The target was a DUF4375 domain-containing protein from Cyanobacteriota, possibly a single domain of it.

Target sequence: MNLTAEKNITFEEAISLTENFINQISQLSEEKKETIVSCLVLSENGARGFFVTYLTSDNAMVDQKSSGIIEGLKTSPEIVSELLVKNIAMSTAMKITHERNENLEMSEKSARVTQRSLNLIQELSMPQIEEKIALLLNTIKEEKGIYQEFLVRWGYDQEQKQSIMDILR

The site was mostly helical. Its nonpolar surface included F11, V52, M90, M94, M106 and W154, with the charged residues E12, E19, R48 and R153 nearby. The binder was an 84-residue, three-helix minibinder.

Starting sequence: SLRERIARLLSRIRQLIDAVDAALARLARNGDRDRARTREARSLRRKLERLYRRVENSRDRREVRRLERAYSKLYLYFFFIPPF

Computed backbone of the complex, before any changes:
């Protein structure tokens, strides 16, 4: 993967590369995992494609701890922290939506995304994540702040906002 | 029954297509700054239309299970493609 392609990677290309990464994950050294992940999360599109594919994968290997994946994620701390915090909010809210619609399969898949995101946050221990969590929680409480547009766009109601606060507190 | 699983899946795919169409309408009001996201949503819509037709033509329980998993994947892509 050359540097120009990594900077200009599309969301769908990042999905495909991440699917290939996951399919061969048990054969990769931690050093190779780090290189691949750092290249994927170099841009917003790369990171979006990585996270949507990795967090939703049915391959149980993604639940195993990997120092290579963690170190790769740390190379783009602002992009990674922003996407993880937003993904937790979205998956938590969607779990409730699916419960209301009696769609237990999708509710369980949403909860799995939340848990995987929380596991990564704990392993990363990045201060950028703690900062963005605090900003999101304050935005919910004050109904003002940098996450207000995000929350309004998704139309989260009080139960969904409360669940987001409970998960992140 | 297989017939009921197919009917349920077709209904869910239709609902997701409608949600994607609503997102496309919102993206259109935001103009060019959402061009990439509009392209992504249209691509997802095309994949959902293809999935709908494959489910319509399915007669095999193993194939229907595979198509249900494909639906779940596309659904998750819609909700984790921030923002629309």
């Amino acid at each position: 993967m050359n540097l120009t392609a990594e900077k200009n990677i599309t969301f769908e290309e990042a999905i495909s590369l991440t699917e290939n990464f996951i399919n061969q994950i048990s054969q990769l050294s931690e050093e190779k995992k780090e290189t691949i992940v750092s290249c994927l999360v170099l841009s917003e599109n790369g990171a979006r494609g990585f996270f949507v594919t990795y967090l939703t994968s049915d391959n149980a290997m993604v639940d195993q701890k990997s120092s290579g994946i963690i170190e790769g994620l740390k190379t783009s701390p602002e992009i990674v922290s922003e996407l993880l915090v937003k993904n937790i909010a979205m998956s938590t809210a969607m779990k409730i939506t699916h419960e209301r619609n009696e769609n237990l399969e999708m509710s369980e898949k949403s909860a799995r995304v939340t848990q995987r995101s929380l596991n990564l946050i704990q392993e990363l221990s990045m201060p950028q994540i703690e900062e963005k969590i605090a900003l999101l929680l304050n935005t919910i409480k004050e109904e003002k702040g940098i996450y207000q547009e995000f929350l309004v766009r998704w139309g989260y109601d009080q139960e969904q906002k409360q669940s987001i606060m409970d998960i992140l507190r | 029954s297989l017939r009921e699983r197919i009917a349920r899946l077709l209904s869910r795919i239709r609902q997701l297509i409608d949600a994607v169409d609503a997102a496309l309408a919102r993206l259109a009001r935001n103009g060019d700054r959402d061009r990439a996201r509009t392209r992504e949503a249209r691509s997802l819509r095309r994949k959902l239309e293809r999935l709908y037709r494959r489910v319509e033509n399915s007669r095999d329980r193993r194939e229907v299970r595979r198509l249900e998993r494909a639906y779940s994947k596309l659904y998750l892509y819609f909700f984790f493609i921030p923002p629309f």

All structures, and every gain, loss or unchanged result below, were computed rather than measured. Each mutant was compared with the template, the best design up to that point. Residues belong to the binder unless identified as the target's.

## Mutant 1

K47I with Y75K was predicted to impair binding severely. In the template, K47 formed a salt bridge with target E12, while Y75 hydrogen-bonded to target H98 and lay against target M106. The mutant could not be placed reliably, perhaps because it surrendered both a charge pair and a packed ring.

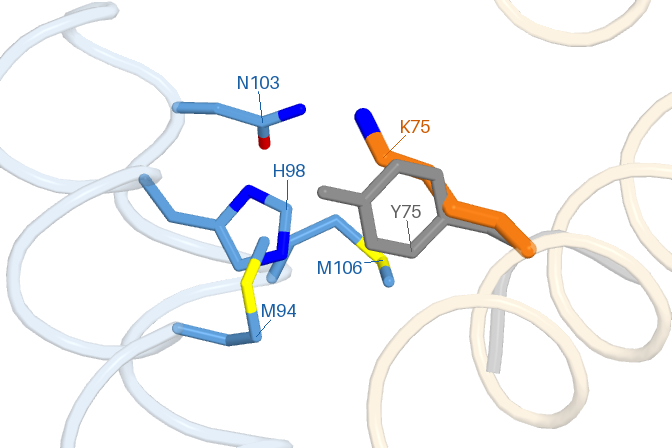
Y75K near target H98 and M106, with the old side chain gray, the new one orange and target residues blue. Here and below, any dashes link polar atoms that lie close in one sampled model; a bond that most other predictions lack is treated as absent in the text.

## Mutant 2

R37Q, F80M and I81V together ranked worse. R37 had only grazed the target, but on helix 3, F80 had contacted a patch including target V52, T56 and V113, and I81 had met target F11. No dependable model emerged, although a flexible methionine and a shorter valine may have covered these surfaces less well.

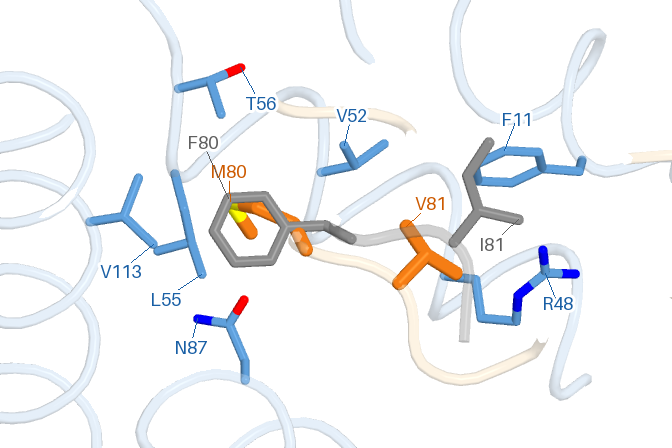
F80M and I81V near target F11, V52, T56 and V113.

## Mutant 3

R26Q and E40I brought a large predicted loss. Glutamine removed a positive charge near target R153, seemingly a relief, but isoleucine could not reproduce the salt bridge from E40 to target R48. That cost may have dominated, though the mutant's placement was uncertain.

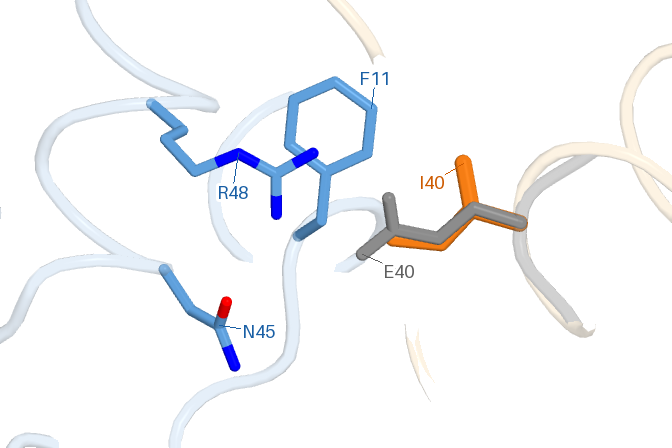
E40I, laid onto the template's pose, beside target F11, N45 and R48.

## Mutant 4

E40W with K73R was far inferior by the score. Arginine could in principle preserve the pairing of K73 with target E19, whereas tryptophan put bulk in place of the acid facing target R48. Without a reliable complex, neither substitution could be singled out.

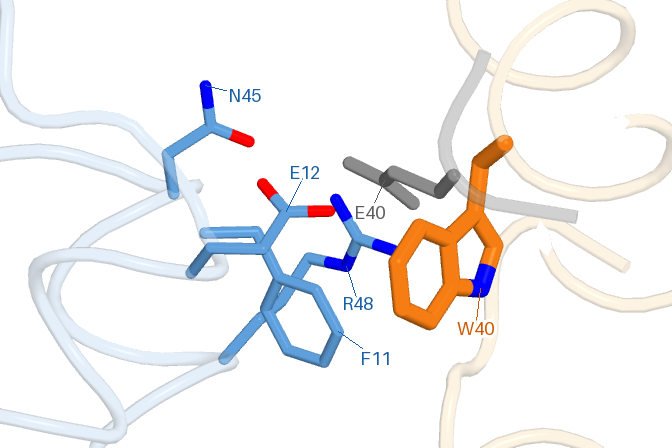
E40W beside target F11, E12 and R48.

## Mutant 5

Y75F and L76F brought a large predicted gain, and this mutant became the template. F75 gave up the hydrogen bond to target H98 but still rested on target H98 and M106, adding target M94. F76 kept leucine's contacts with target T56 and M106 and extended to target K109, S110 and V113. Elsewhere, S72 gained a hydrogen bond to target K109, while I81 left target F11. Broader packing by the neighboring rings probably explained the gain.

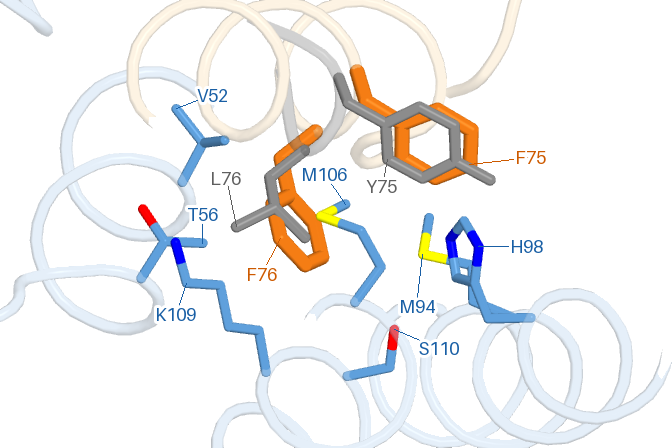
Y75F and L76F among target T56, M94, H98, M106 and K109.

## Mutant 6

E40D, F79P, P83G and F84L ranked far worse. F79 had lain against target M90, M94 and W154, and proline there would both remove the ring and disrupt helical hydrogen bonding. This was a plausible cause, but the pose was unresolved, and the acid facing target R48 and the tail beside target R153 had also changed.

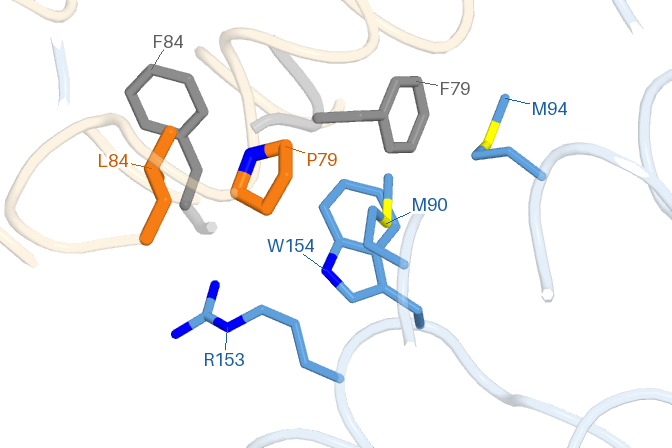
F79P and F84L near target M90, M94, R153 and W154.

## Mutant 7

Y77H, F79L and P82Y were predicted to improve binding and were carried forward. H77 still met target I15 and V52, and L79 still met target M90, M94 and W154, suggesting that smaller side chains sufficed. Where P82 had touched target R48, Y82 leaned on target R153. F80 also reached target M90 and I81 regained target F11, so the helix end may have settled more favorably.

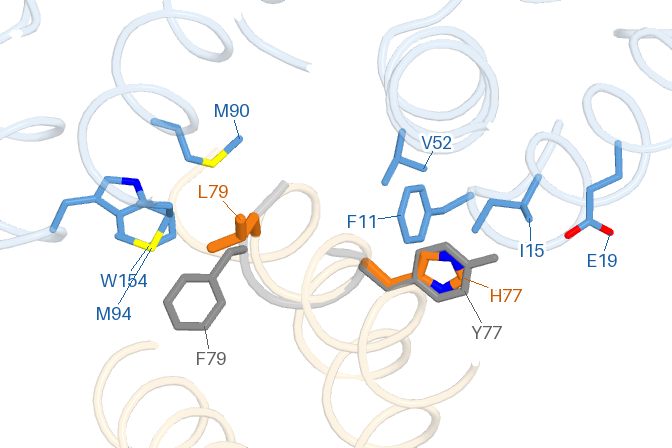
Y77H and F79L near target I15, V52, M90, M94 and W154.

## Mutant 8

A large predicted loss followed R12Y, S72D, K73Y and F80I. The substitutions altered a contact with target N103, replaced the hydrogen-bond partner of target K109 and removed the salt bridge to target E19. Isoleucine probably also lacked the reach of F80 across target F11, F51, V52 and M90, but no trustworthy pose was available to show this.

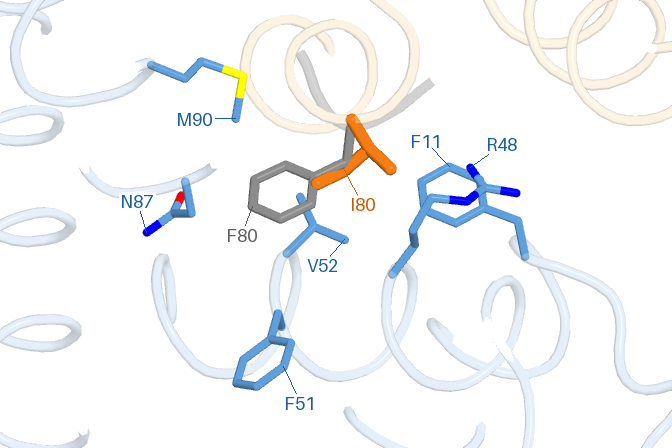
F80I, laid onto the template's pose, among target F11, F51, V52 and M90.

## Mutant 9

The mutant with A19H, E40D, P83V and F84L was superior by the score and became the template. H19 reached target W154, where alanine had made no lasting contact. V83 kept target W154 but released target F150 and R153. Like its predecessor, L84 nestled against target L83, K86 and M90, and its backbone now hydrogen-bonded to target R48, K86 and R153, a basic cluster suited to a chain's acidic end. These additions apparently outweighed the change at D40, which lost the bridge to target R48 and lay near the like charge of target E12.

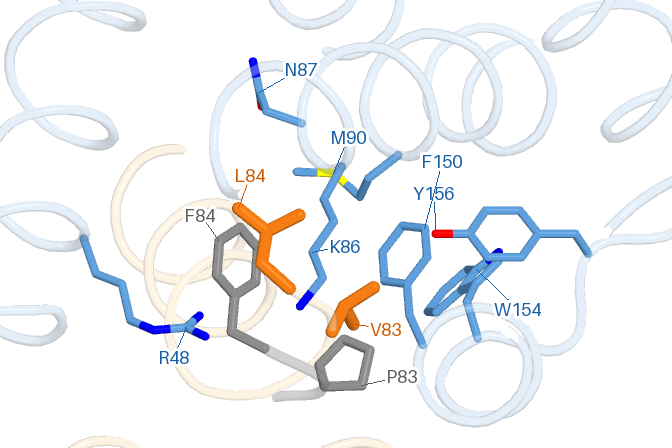
P83V and F84L near target R48, K86, M90 and W154.

## Mutant 10

R33P, A36D, R65A and Y71W left the ranking about the same and were not kept. D36 gained a hydrogen bond to target N45 and W71 met target M106, while A65 forfeited a salt bridge to target E105. Position 33 stayed out of contact. The changes may have cancelled, or each mattered little.

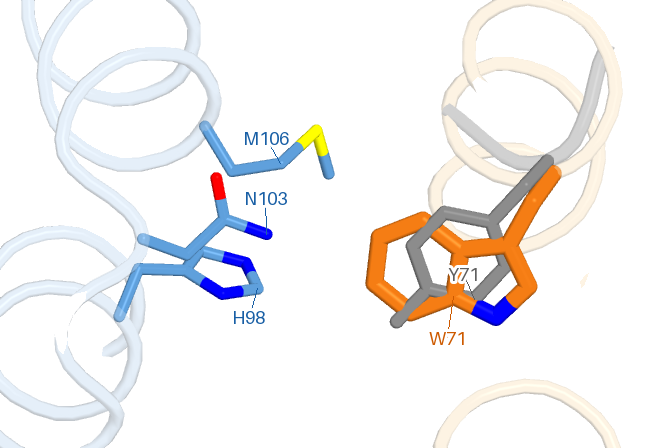
Y71W beside target H98, N103 and M106.

## Mutant 11

S72A, F75E, F78V and L79I were predicted to impair binding greatly. A72 and I79 preserved their predecessors' packing, and V78 lost only a glancing contact. E75 hydrogen-bonded to target H98 and touched target M94 but no longer covered target M106. Exchanging a ring for a charge among methionines was the likeliest cost, since a carboxylate sheds its water reluctantly.

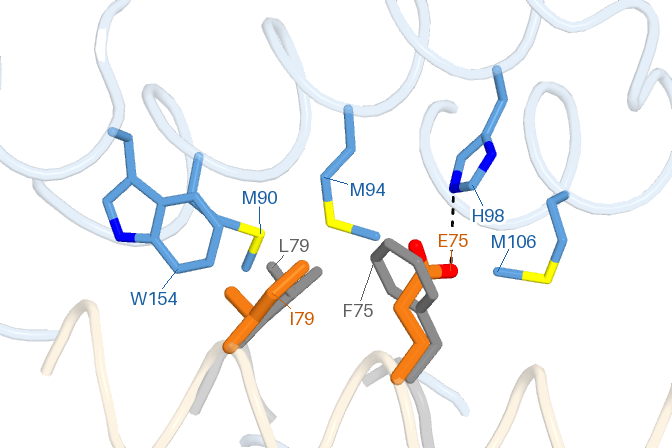
F75E and L79I near target M90, M94, H98 and M106.

## Mutant 12

R12K with I81A was inferior by the score. R12 had hydrogen-bonded to the backbone of target N101 and E102 and rested on target N103, whereas lysine merely brushed that loop. A81 still touched target F11. The loss may have reflected arginine's greater reach and hydrogen-bonding capacity, alanine's smaller surface, or both.

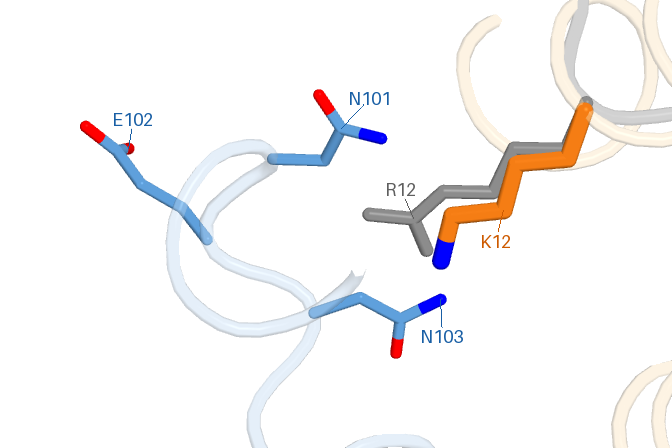
R12K beside target N101, E102 and N103.

## Mutant 13

A36T, S43L, K47R and K73E made little predicted difference, and the template stood. T36 remained marginal, L43 lost a hydrogen bond to target E12, and R47 maintained the salt bridge to that residue. E73 turned an attraction to target E19 into a like-charge approach. The contacts did not explain why this was tolerated.

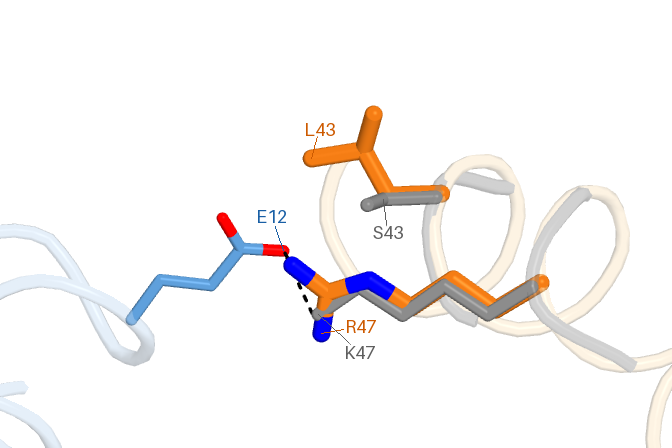
K47R and S43L beside target E12.

## Mutant 14

A41L, R61E and F76Y ranked about level with the template and were not adopted. Positions 41 and 61 made no lasting target contact before or after. Y76 retained packing against target T56, M106 and V113, trading contact with target K109 for a hydrogen bond to target S110. The patch appeared to accept either ring, perhaps because the hydroxyl found a partner.

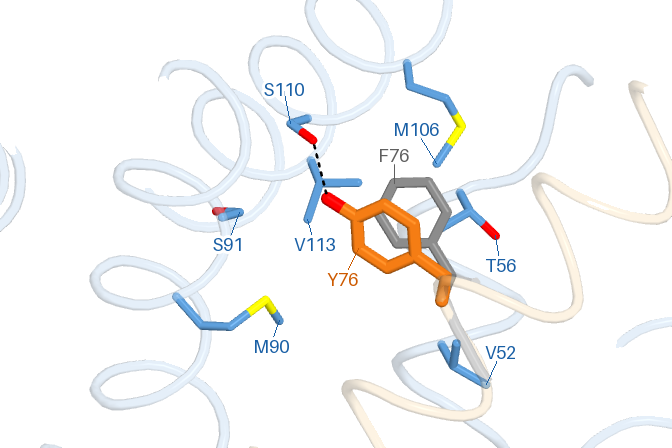
F76Y among target T56, M106, S110 and V113.

## Mutant 15

R37W, K47N, S72Q and F80E gave a predicted loss. W37 removed a charge near target R48 and R153, and Q72 added hydrogen bonds to target E105 and K109. However, N47 lost the bridge to target E12, and E80 lost the ring's contacts with target F51, N87 and M90. The new polar bonds apparently could not compensate.

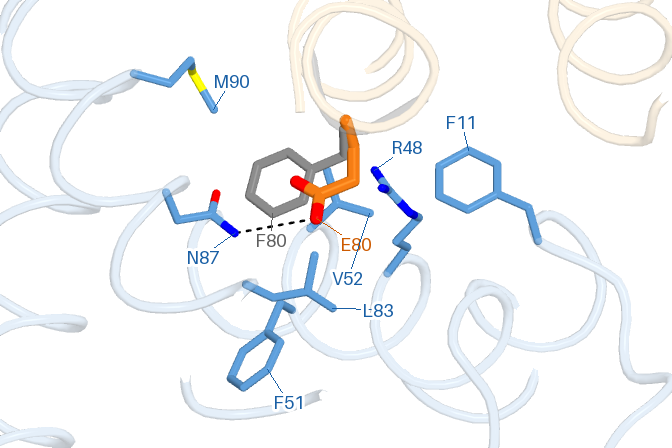
F80E among target F11, R48, F51, V52 and M90.

## Mutant 16

With K47E, F75V, F76L and Y82F, the binder ranked far worse. No reliable pose was found. E47 would have faced the like charge of target E12, and valine and leucine probably covered less of the surface around target M106 than the rings had. Y82F removed only a hydroxyl from the ring beside target R153.

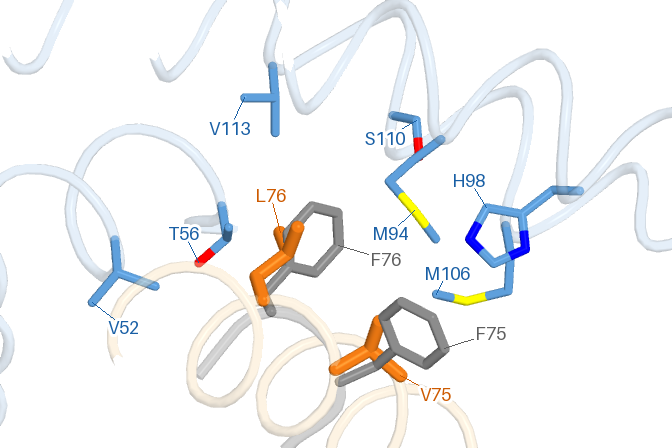
F75V and F76L near target T56, H98, M106 and V113.

## The final design

Mutant 9 was the best design overall and ranked far better than the start, with a confidently predicted interface. It carried A19H, E40D, Y75F, L76F, Y77H, F79L, P82Y, P83V and F84L.

Final sequence: SLRERIARLLSRIRQLIDHVDAALARLARNGDRDRARTRDARSLRRKLERLYRRVENSRDRREVRRLERAYSKLFFHFLFIYVL

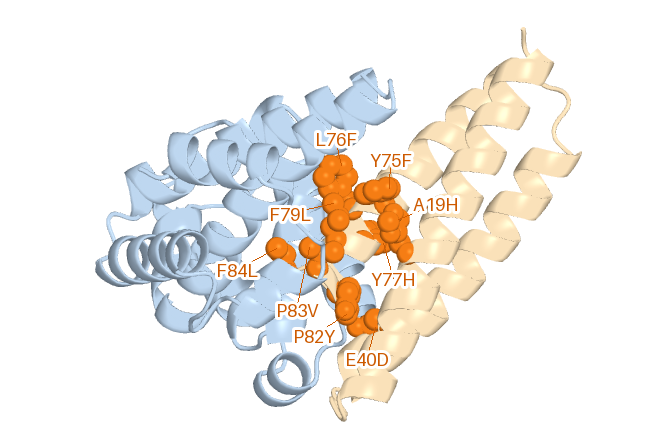
The final complex, with the target pale blue, the binder pale orange and side chains that differ from the start as orange spheres.

The predictions favored an interface carried by helix 3, although substitutions always came in groups, so individual preferences remain inferences. They favored phenylalanine at 75 against target H98 and M106, phenylalanine or tyrosine at 76 against target T56 and V113, and phenylalanine at 80 against target F51 and V52. Leucine sufficed at 79 and suited 84, where the chain's end met the target's basic cluster. Support came from arginine at 12 and a positive side chain at 47, facing target E12.

The predictions disfavored designs with charged or smaller side chains at 75 and 80, proline at 79, or no positive charge at 47. Extra peripheral hydrogen bonds appeared to be a poor substitute for keeping the target's nonpolar surface covered.